Redesigning a nanobody against a bacterial CENP-V/GFA domain-containing protein

The target was a bacterial CENP-V/GFA domain-containing protein: MTDQSVRMLAGRCLCGAVHFVVADEFRYAANCHCVDCRRTTGSAFKPFAGIERAKFTVTEGADHLQTYGEENAHNGRCGKCGSFLYSVVRDGDYVHVALGPLADEPTIRPSEHIFVGSKAPWYTINDELPQYWAHVAHGPPINR

The starting nanobody, numbered sequentially, was: EVQLVESGGGLVQAGGSLRLSCVASGISMRDKAFAWYRQPPGNERDWVATIENDDGQFADSVKGRFTVSRDNAKNTLYLQMNSLEPEDTATYYCWDARIYIWGQGTLVTVSS

Here is the predicted structure of the unmutated complex.
């Protein structure tokens, strides 16, 4: 009798104080250009993937996590090195995992750019992914 | 506890105006991306408008008739709807793009 286990992806902060695992079962992934994502990451956009919160676990260094927000709606980062790691969203039901801290490559890839209306003027999107002014549900992409 | 609560919906005649409100609690609306969506009866949820910083963007079907604004002191997002048409009949939701939460919705019915 054999069962297939779910592939687990490891991730960590820069200094190694915080480690996490997440199932390779992301439901969606995107590059978000909104102002909050740019400020949170210190970057042109936040590449992230979304999954049910129960499939994401901090395995080491939970006492080093620094959170900004409330239990059901917050950003999580390493309190020692400042690496941004994840956000709790959808009233606590989902986590948006930052892709950069992953040590293992997820099967999913970002499928679109969202909130391109707030894209940093100093950054040029050079891929062919659909670009949405706001979220994906507002009609056709603006770059087609 | 983060909540978005829409209000201001109701029955209005075609050509009329209505202002919807979305009050946020547990998060600040200052300088953040918020959107209005609507779900017509028996249809999927459609994007209506987004506000980010001082800029508003609108679906083609509502451009020139709808405006979006916010009052940071009241932590409230507004959707001003003018020249309403029966096709604008829908449940209207506000949506926080950062944490992916929806309000409960407020029903707008436009009669001819």
């Amino acid at each position: 009798m054999t069962d297939q286990s779910v592939r687990m992806l490891a991730g960590r902060c820069l200094c190694g104080a915080v480690h996490f695992v997440v199932a390779d079962e992301f439901r969606y992934a995107a590059n978000c250009h909104c102002v909050d994502c740019r400020r949170t990451t210190g970057s042109a956009f936040k590449p992230f993937a979304g999954i049910e919160r129960a499939k994401f676990t901090v395995t080491e260094g939970a006492d080093h996590l620094q959170t900004y927000g409330e239990e059901n709606a917050h950003n999580g980062r390493c309190g020692k090195c400042g690496s941004f790691l994840y956000s709790v969203v959808r009233d606590g039901d989902y986590v948006h995992v930052a892709l950069g801290p992953l040590a293992d490559e997820p099967t999913i890839r970002p499928s679109e750019h969202i909130f391109v209306g707030s894209k940093a003027p100093w950054y040029t999107i050079n891929d062919e992914l659909p670009q949405y002014w706001a979220h994906v549900a507002h009609g056709p992409p603006i770059n087609r | 506890e983060v909540q978005l609560v829409e209000s201001g919906g109701g029955l209005v005649q075609a050509g009329g105006s209505l202002r919807l409100s979305c009050v946020a609690s547990g998060i600040s609306m200052r300088d953040k991306a918020f959107a209005w969506y609507r779900q017509p009866p028996g249809n999927e949820r459609d994007w209506v408008a987004t506000i980010e910083n001082d800029d508003g963007q609108f679906a083609d079907s509502v451009k020139g008739r709808f405006t979006v604004s916010r009052d940071n002191a009241k932590n409230t997002l507004y959707l001003q709807m003018n020249s309403l048409e029966p096709e604008d009949t829908a449940t209207y939701y506000c949506w926080d793009a950062r944490i992916y939460i929806w309000g409960q919705g407020t029903l707008v019915t436009v009669s001819s």

Every structure and change in binding here was computed, and none was measured.

1. Relative to the starting design, Q57R in CDR2 made the nanobody a far better predicted binder. Both glutamine and arginine lay against target W133, while binder Y37 gained a hydrogen bond to target H138. Arginine's flat, charged tip may have suited the tryptophan ring better. This became the working design.

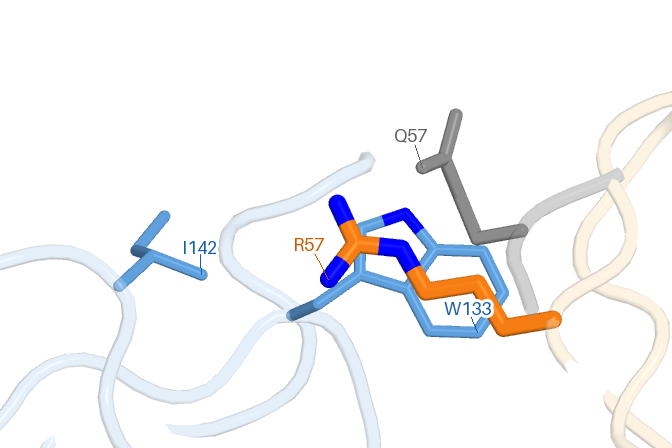
Q57R is shown near target W133 and I142, with the old side chain gray, the new one orange and target residues blue. Throughout, dashed lines are the polar contacts of just the one model drawn; the text counts only contacts that most of the models share.

2. The next step, R98H in CDR3, brought no real change in predicted binding. Arginine had touched target C34 and F115 and formed a salt bridge with target D36; histidine kept only the C34 contact. The salt bridge therefore seemed dispensable, but the working design stayed as it was.

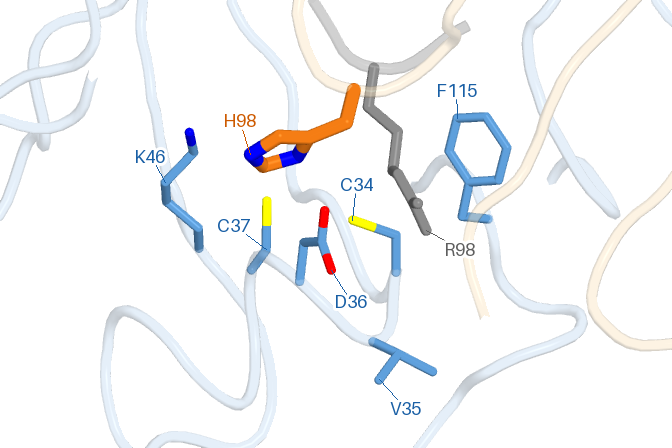
R98H is shown near target C34, D36 and F115.

3. Against the target, the CDR1 variant A35T was predicted to perform worse than the working design. Alanine had only grazed target H138. Threonine pressed against it and made a hydrogen bond, but binder Y37 lost its own bond to that histidine, apparently a poor trade.

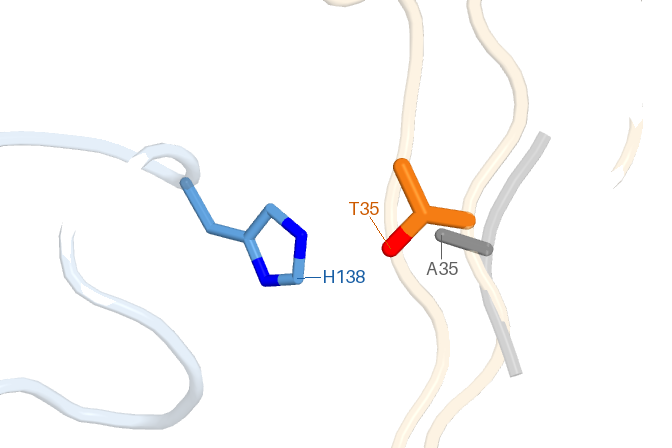
A35T is shown beside target H138.

4. As for G26H in CDR1 with W95S in CDR3, predicted binding ended up far worse. Glycine had brushed target E70, tryptophan had rested on target H135 and H138, and the variant could not be placed reliably. Losing the large ring was a plausible cause, though neither replacement was tested alone.

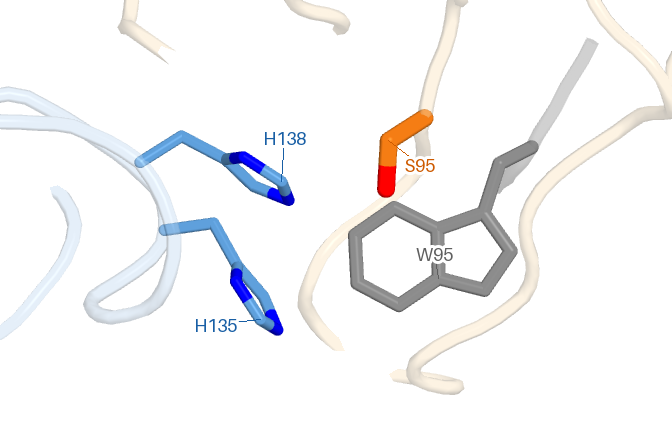
W95S is shown with target H135 and H138.

5. Compared with the working design, N53D in CDR2 made a far poorer predicted binder. Asparagine had hydrogen-bonded to target S118, and with aspartate no dependable complex emerged. The two have similar shapes, so the added charge or lost hydrogen-bond donor may have mattered.

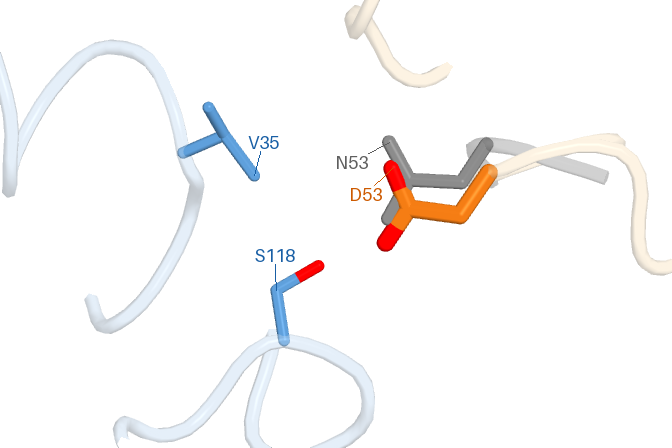
N53D is shown laid onto the earlier pose, near target V35 and S118.

6. The step to A97G in CDR3 was a large predicted regression. Alanine's methyl group had sat against target F115, and with glycine the binder's placement became uncertain. In this version of the loop, losing that contact or loosening the backbone may have been costly.

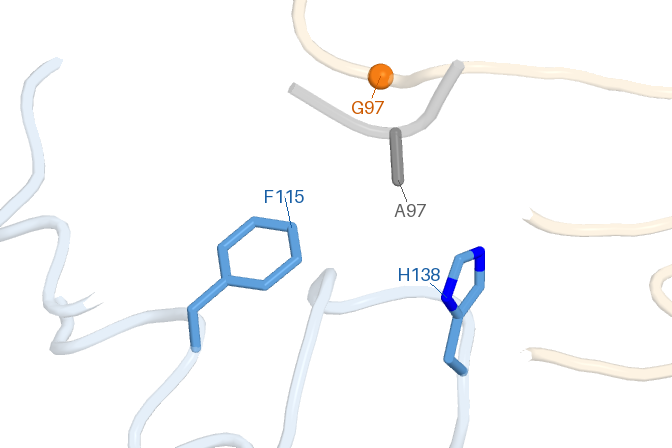
A97G is shown laid onto the earlier pose, near target F115 and H138.

7. The variant with T50I in CDR2 and Y100F in CDR3 performed worse than the working design in the predictions. Isoleucine still touched target W133 and H138 but lacked threonine's hydrogen bond to H138. Phenylalanine kept tyrosine's contacts with target R90, H96 and H135, while binder W95 came away from target H135. Either missing hydroxyl could have contributed.

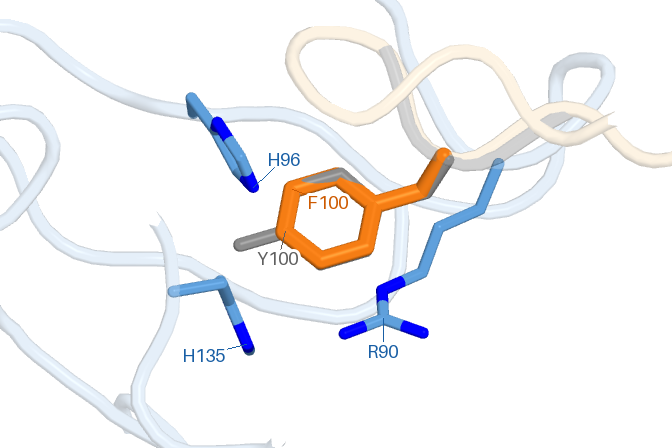
Y100F is shown among target R90, H96 and H135.

8. As for A97G and R98H together in CDR3, predicted binding ended up better, and both entered the working design. Glycine only skimmed target F115, where alanine had packed. Histidine lay against target C34 and D36, giving up arginine's salt bridge and F115 contact. In CDR2, binder E52 gained contacts with target F115 and G117, and binder N53 bonded to the G117 backbone. Alone, A97G had been very harmful and R98H neutral; perhaps shrinking both side chains let CDR2 settle closer.

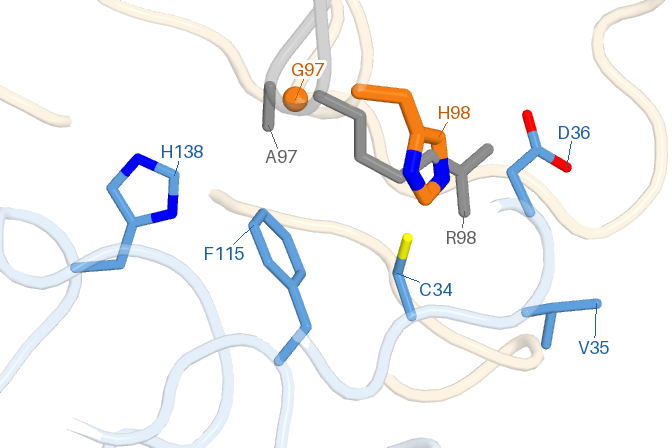
R98H and A97G are shown near target C34, D36 and F115.

9. Relative to this new working design, H98Y in CDR3 made a far poorer predicted binder. Tyrosine kept the contact with target C34 but not D36. Binder Y100 gained a hydrogen bond to target H135, but binder Y37 lost its bond to target H138, and binder E52 left target F115 and G117. The larger rigid ring may have disturbed the wider fit.

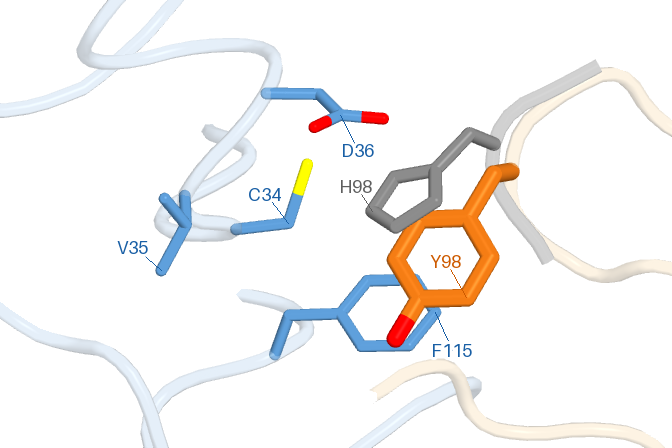
H98Y is shown near target C34, D36 and F115.

10. The replacement E52L in CDR2 was a predicted improvement and was carried forward. Glutamate had touched target F115, G117 and W133 and hydrogen-bonded to the side chain and backbone of target S118. Leucine nestled against target G117, S118 and W133, and binder D55 also reached that tryptophan. Binder N53 lost its bonds to target G117 and S118, so nonpolar packing, without a charge to bury, apparently outweighed the lost hydrogen bonds.

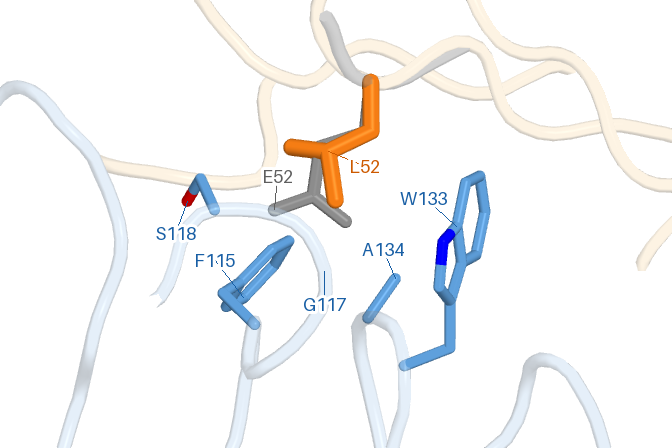
E52L is shown near target G117, S118 and W133.

11. Against the target, the variant with D31Y in CDR1 and T50R in CDR2 was predicted to perform far worse. Tyrosine found no stable partner in place of aspartate's salt bridge to target R39. Arginine still touched target H138 but lost threonine's hydrogen bond to it and contact with target W133. Binder Y37 also lost its bond to target H138, and gains elsewhere evidently did not compensate. Either replacement could have been responsible.

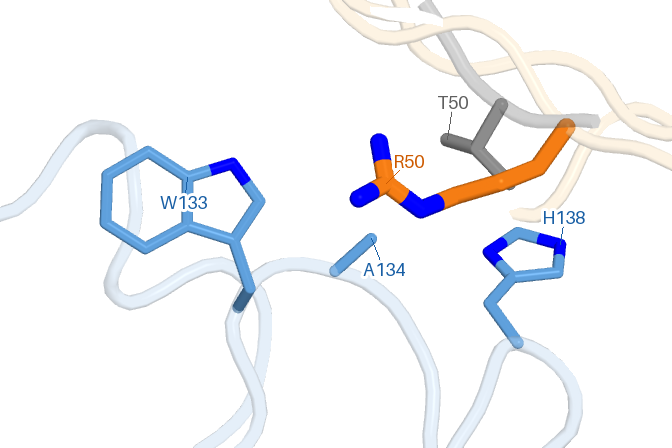
T50R is shown near target W133, A134 and H138.

12. As for L52G in CDR2, the modelled binding ended up worse. Leucine had covered target G117, S118 and W133, whereas glycine made no lasting contact. This suggested that leucine had contributed useful packing, beyond merely removing glutamate's charge.

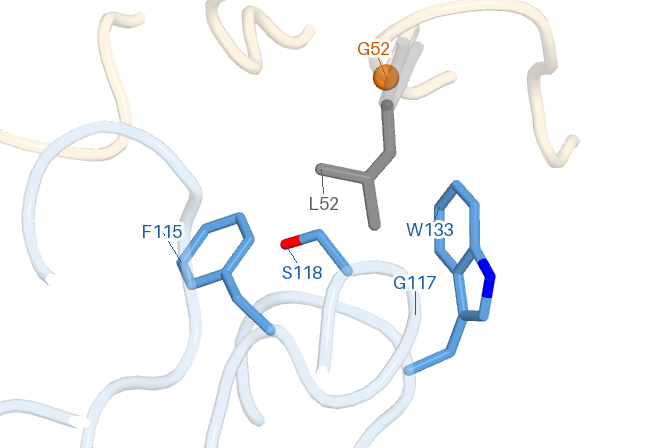
L52G is shown near target G117, S118 and W133.

13. Relative to the working design, A33Y in CDR1 made a far poorer predicted binder. Tyrosine retained alanine's contact with target F115, reached target C34, and hydrogen-bonded to target S118 and the V35 backbone. However, binder D31 lost its salt bridge to target R39. The extra bulk may have displaced the loop at a cost the new contacts could not repay.

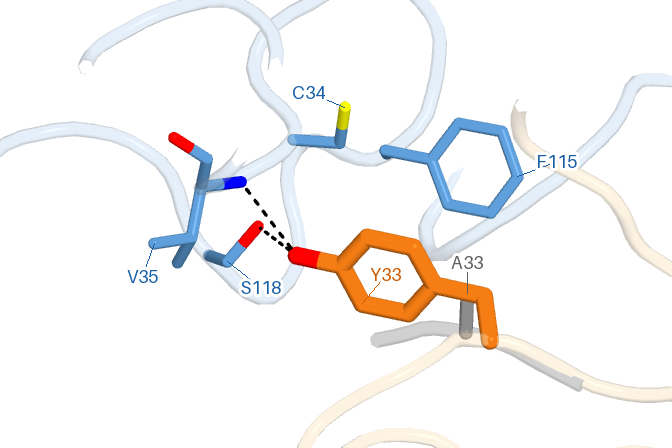
A33Y is shown among target C34, V35, F115 and S118.

14. Pairing D31N in CDR1 with I101R in CDR3 brought a large predicted regression. Asparagine gave up the salt bridge to target R39 and merely grazed target D36. Isoleucine had leaned on target D91, but arginine held no steady contact despite its complementary charge. Binder E1 and V2 also let go of target E70. The salt bridge again looked important, although this step did not isolate it.

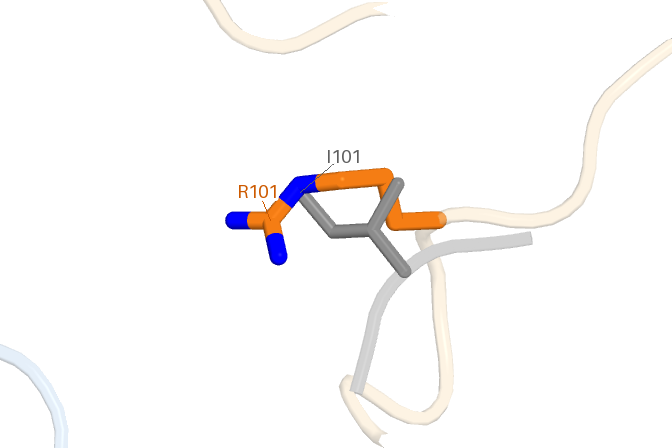
I101R is shown with the old binder laid onto the new pose and no target residue close enough to draw.

15. The variant with A33P in CDR1 and G97L in CDR3 was predicted to perform worse than the working design. Proline kept alanine's contact with target F115, and leucine pressed on target F115 and H138, where glycine had made little contact. Meanwhile, binder T50 stopped packing against target H138, and binder W95 left target H135 and H138. Leucine may have crowded them out, though proline could have shared the blame.

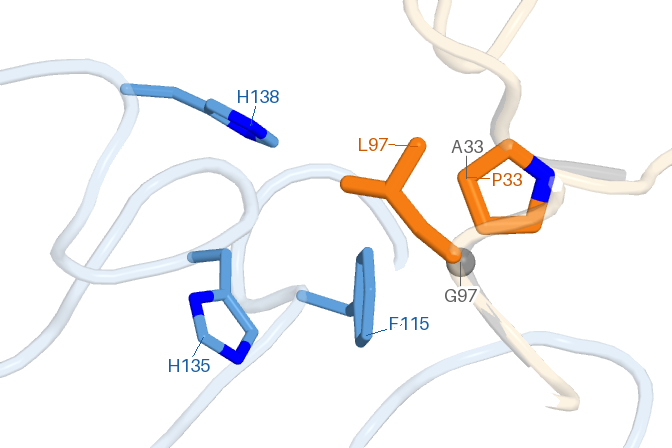
G97L and A33P are shown near target F115, H135 and H138.

16. As for T50R with L52V, both in CDR2, predicted binding ended up far worse. Threonine had engaged target W133 and H138, and leucine target G117, S118 and W133. The variant had no trustworthy placement, so its contacts offered no explanation. Both designs carrying T50R fared badly, which cast suspicion on the long, charged arginine without proving the case.

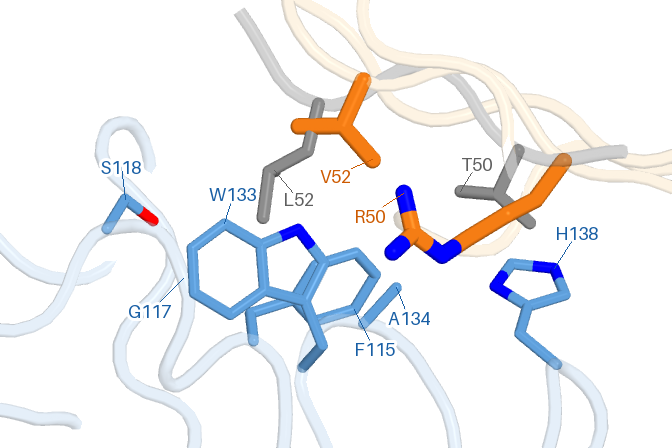
T50R and L52V are shown near target G117, S118, W133 and H138.

17. Compared with the working design, R57P in CDR2 with Y100R in CDR3 made a far poorer predicted binder. Proline kept the contact with target W133 and added target I142, but the new arginine lost tyrosine's hold on target R90, H96 and H135. The binder shifted, bringing its A33 and A35 onto target H138 and its E1 and V2 off target E70. Either the lost ring or proline's rigid backbone might have driven this.

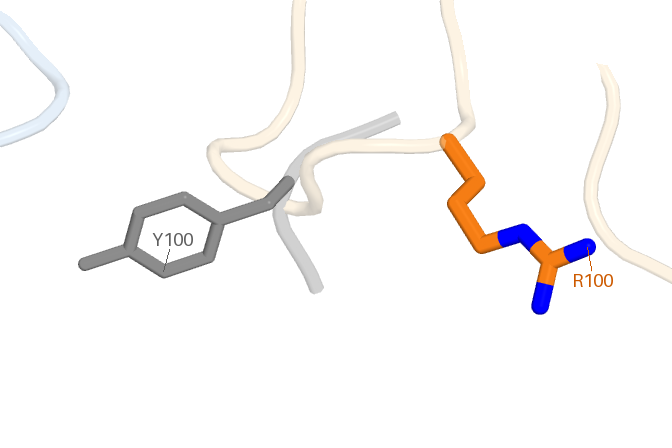
Y100R is shown with the old binder laid onto the new pose and no target residue near enough to draw.

The best design came from step 10 and carried E52L, Q57R, A97G and R98H. Its interface was modelled with confidence, and it was predicted to bind far better than the start.

Its sequence was: EVQLVESGGGLVQAGGSLRLSCVASGISMRDKAFAWYRQPPGNERDWVATILNDDGRFADSVKGRFTVSRDNAKNTLYLQMNSLEPEDTATYYCWDGHIYIWGQGTLVTVSS

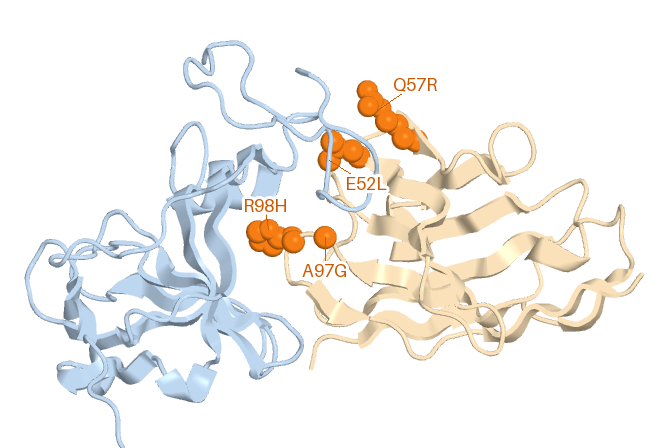
The final complex is shown with the target pale blue, the binder pale orange and side chains that differ from the start as orange spheres.

So what did this target want? Around target W133, the predictions favored arginine at binder position 57 and nonpolar leucine at 52. Near target F115 and C34, they favored a small alanine at binder position 33, and glycine at 97 only when paired with histidine at 98.

They also favored keeping binder Y37, T50 and W95 around target H138, an aromatic ring at binder position 100 against target R90, H96 and H135, and acidic binder D31 opposite target R39, though much of that evidence came from paired replacements. They went against tyrosine at binder position 33 or 98, threonine at 35, glycine at 52 and, at least beside the original E52, aspartate at 53. New contacts at one position often came with worse predicted binding when established contacts were lost elsewhere.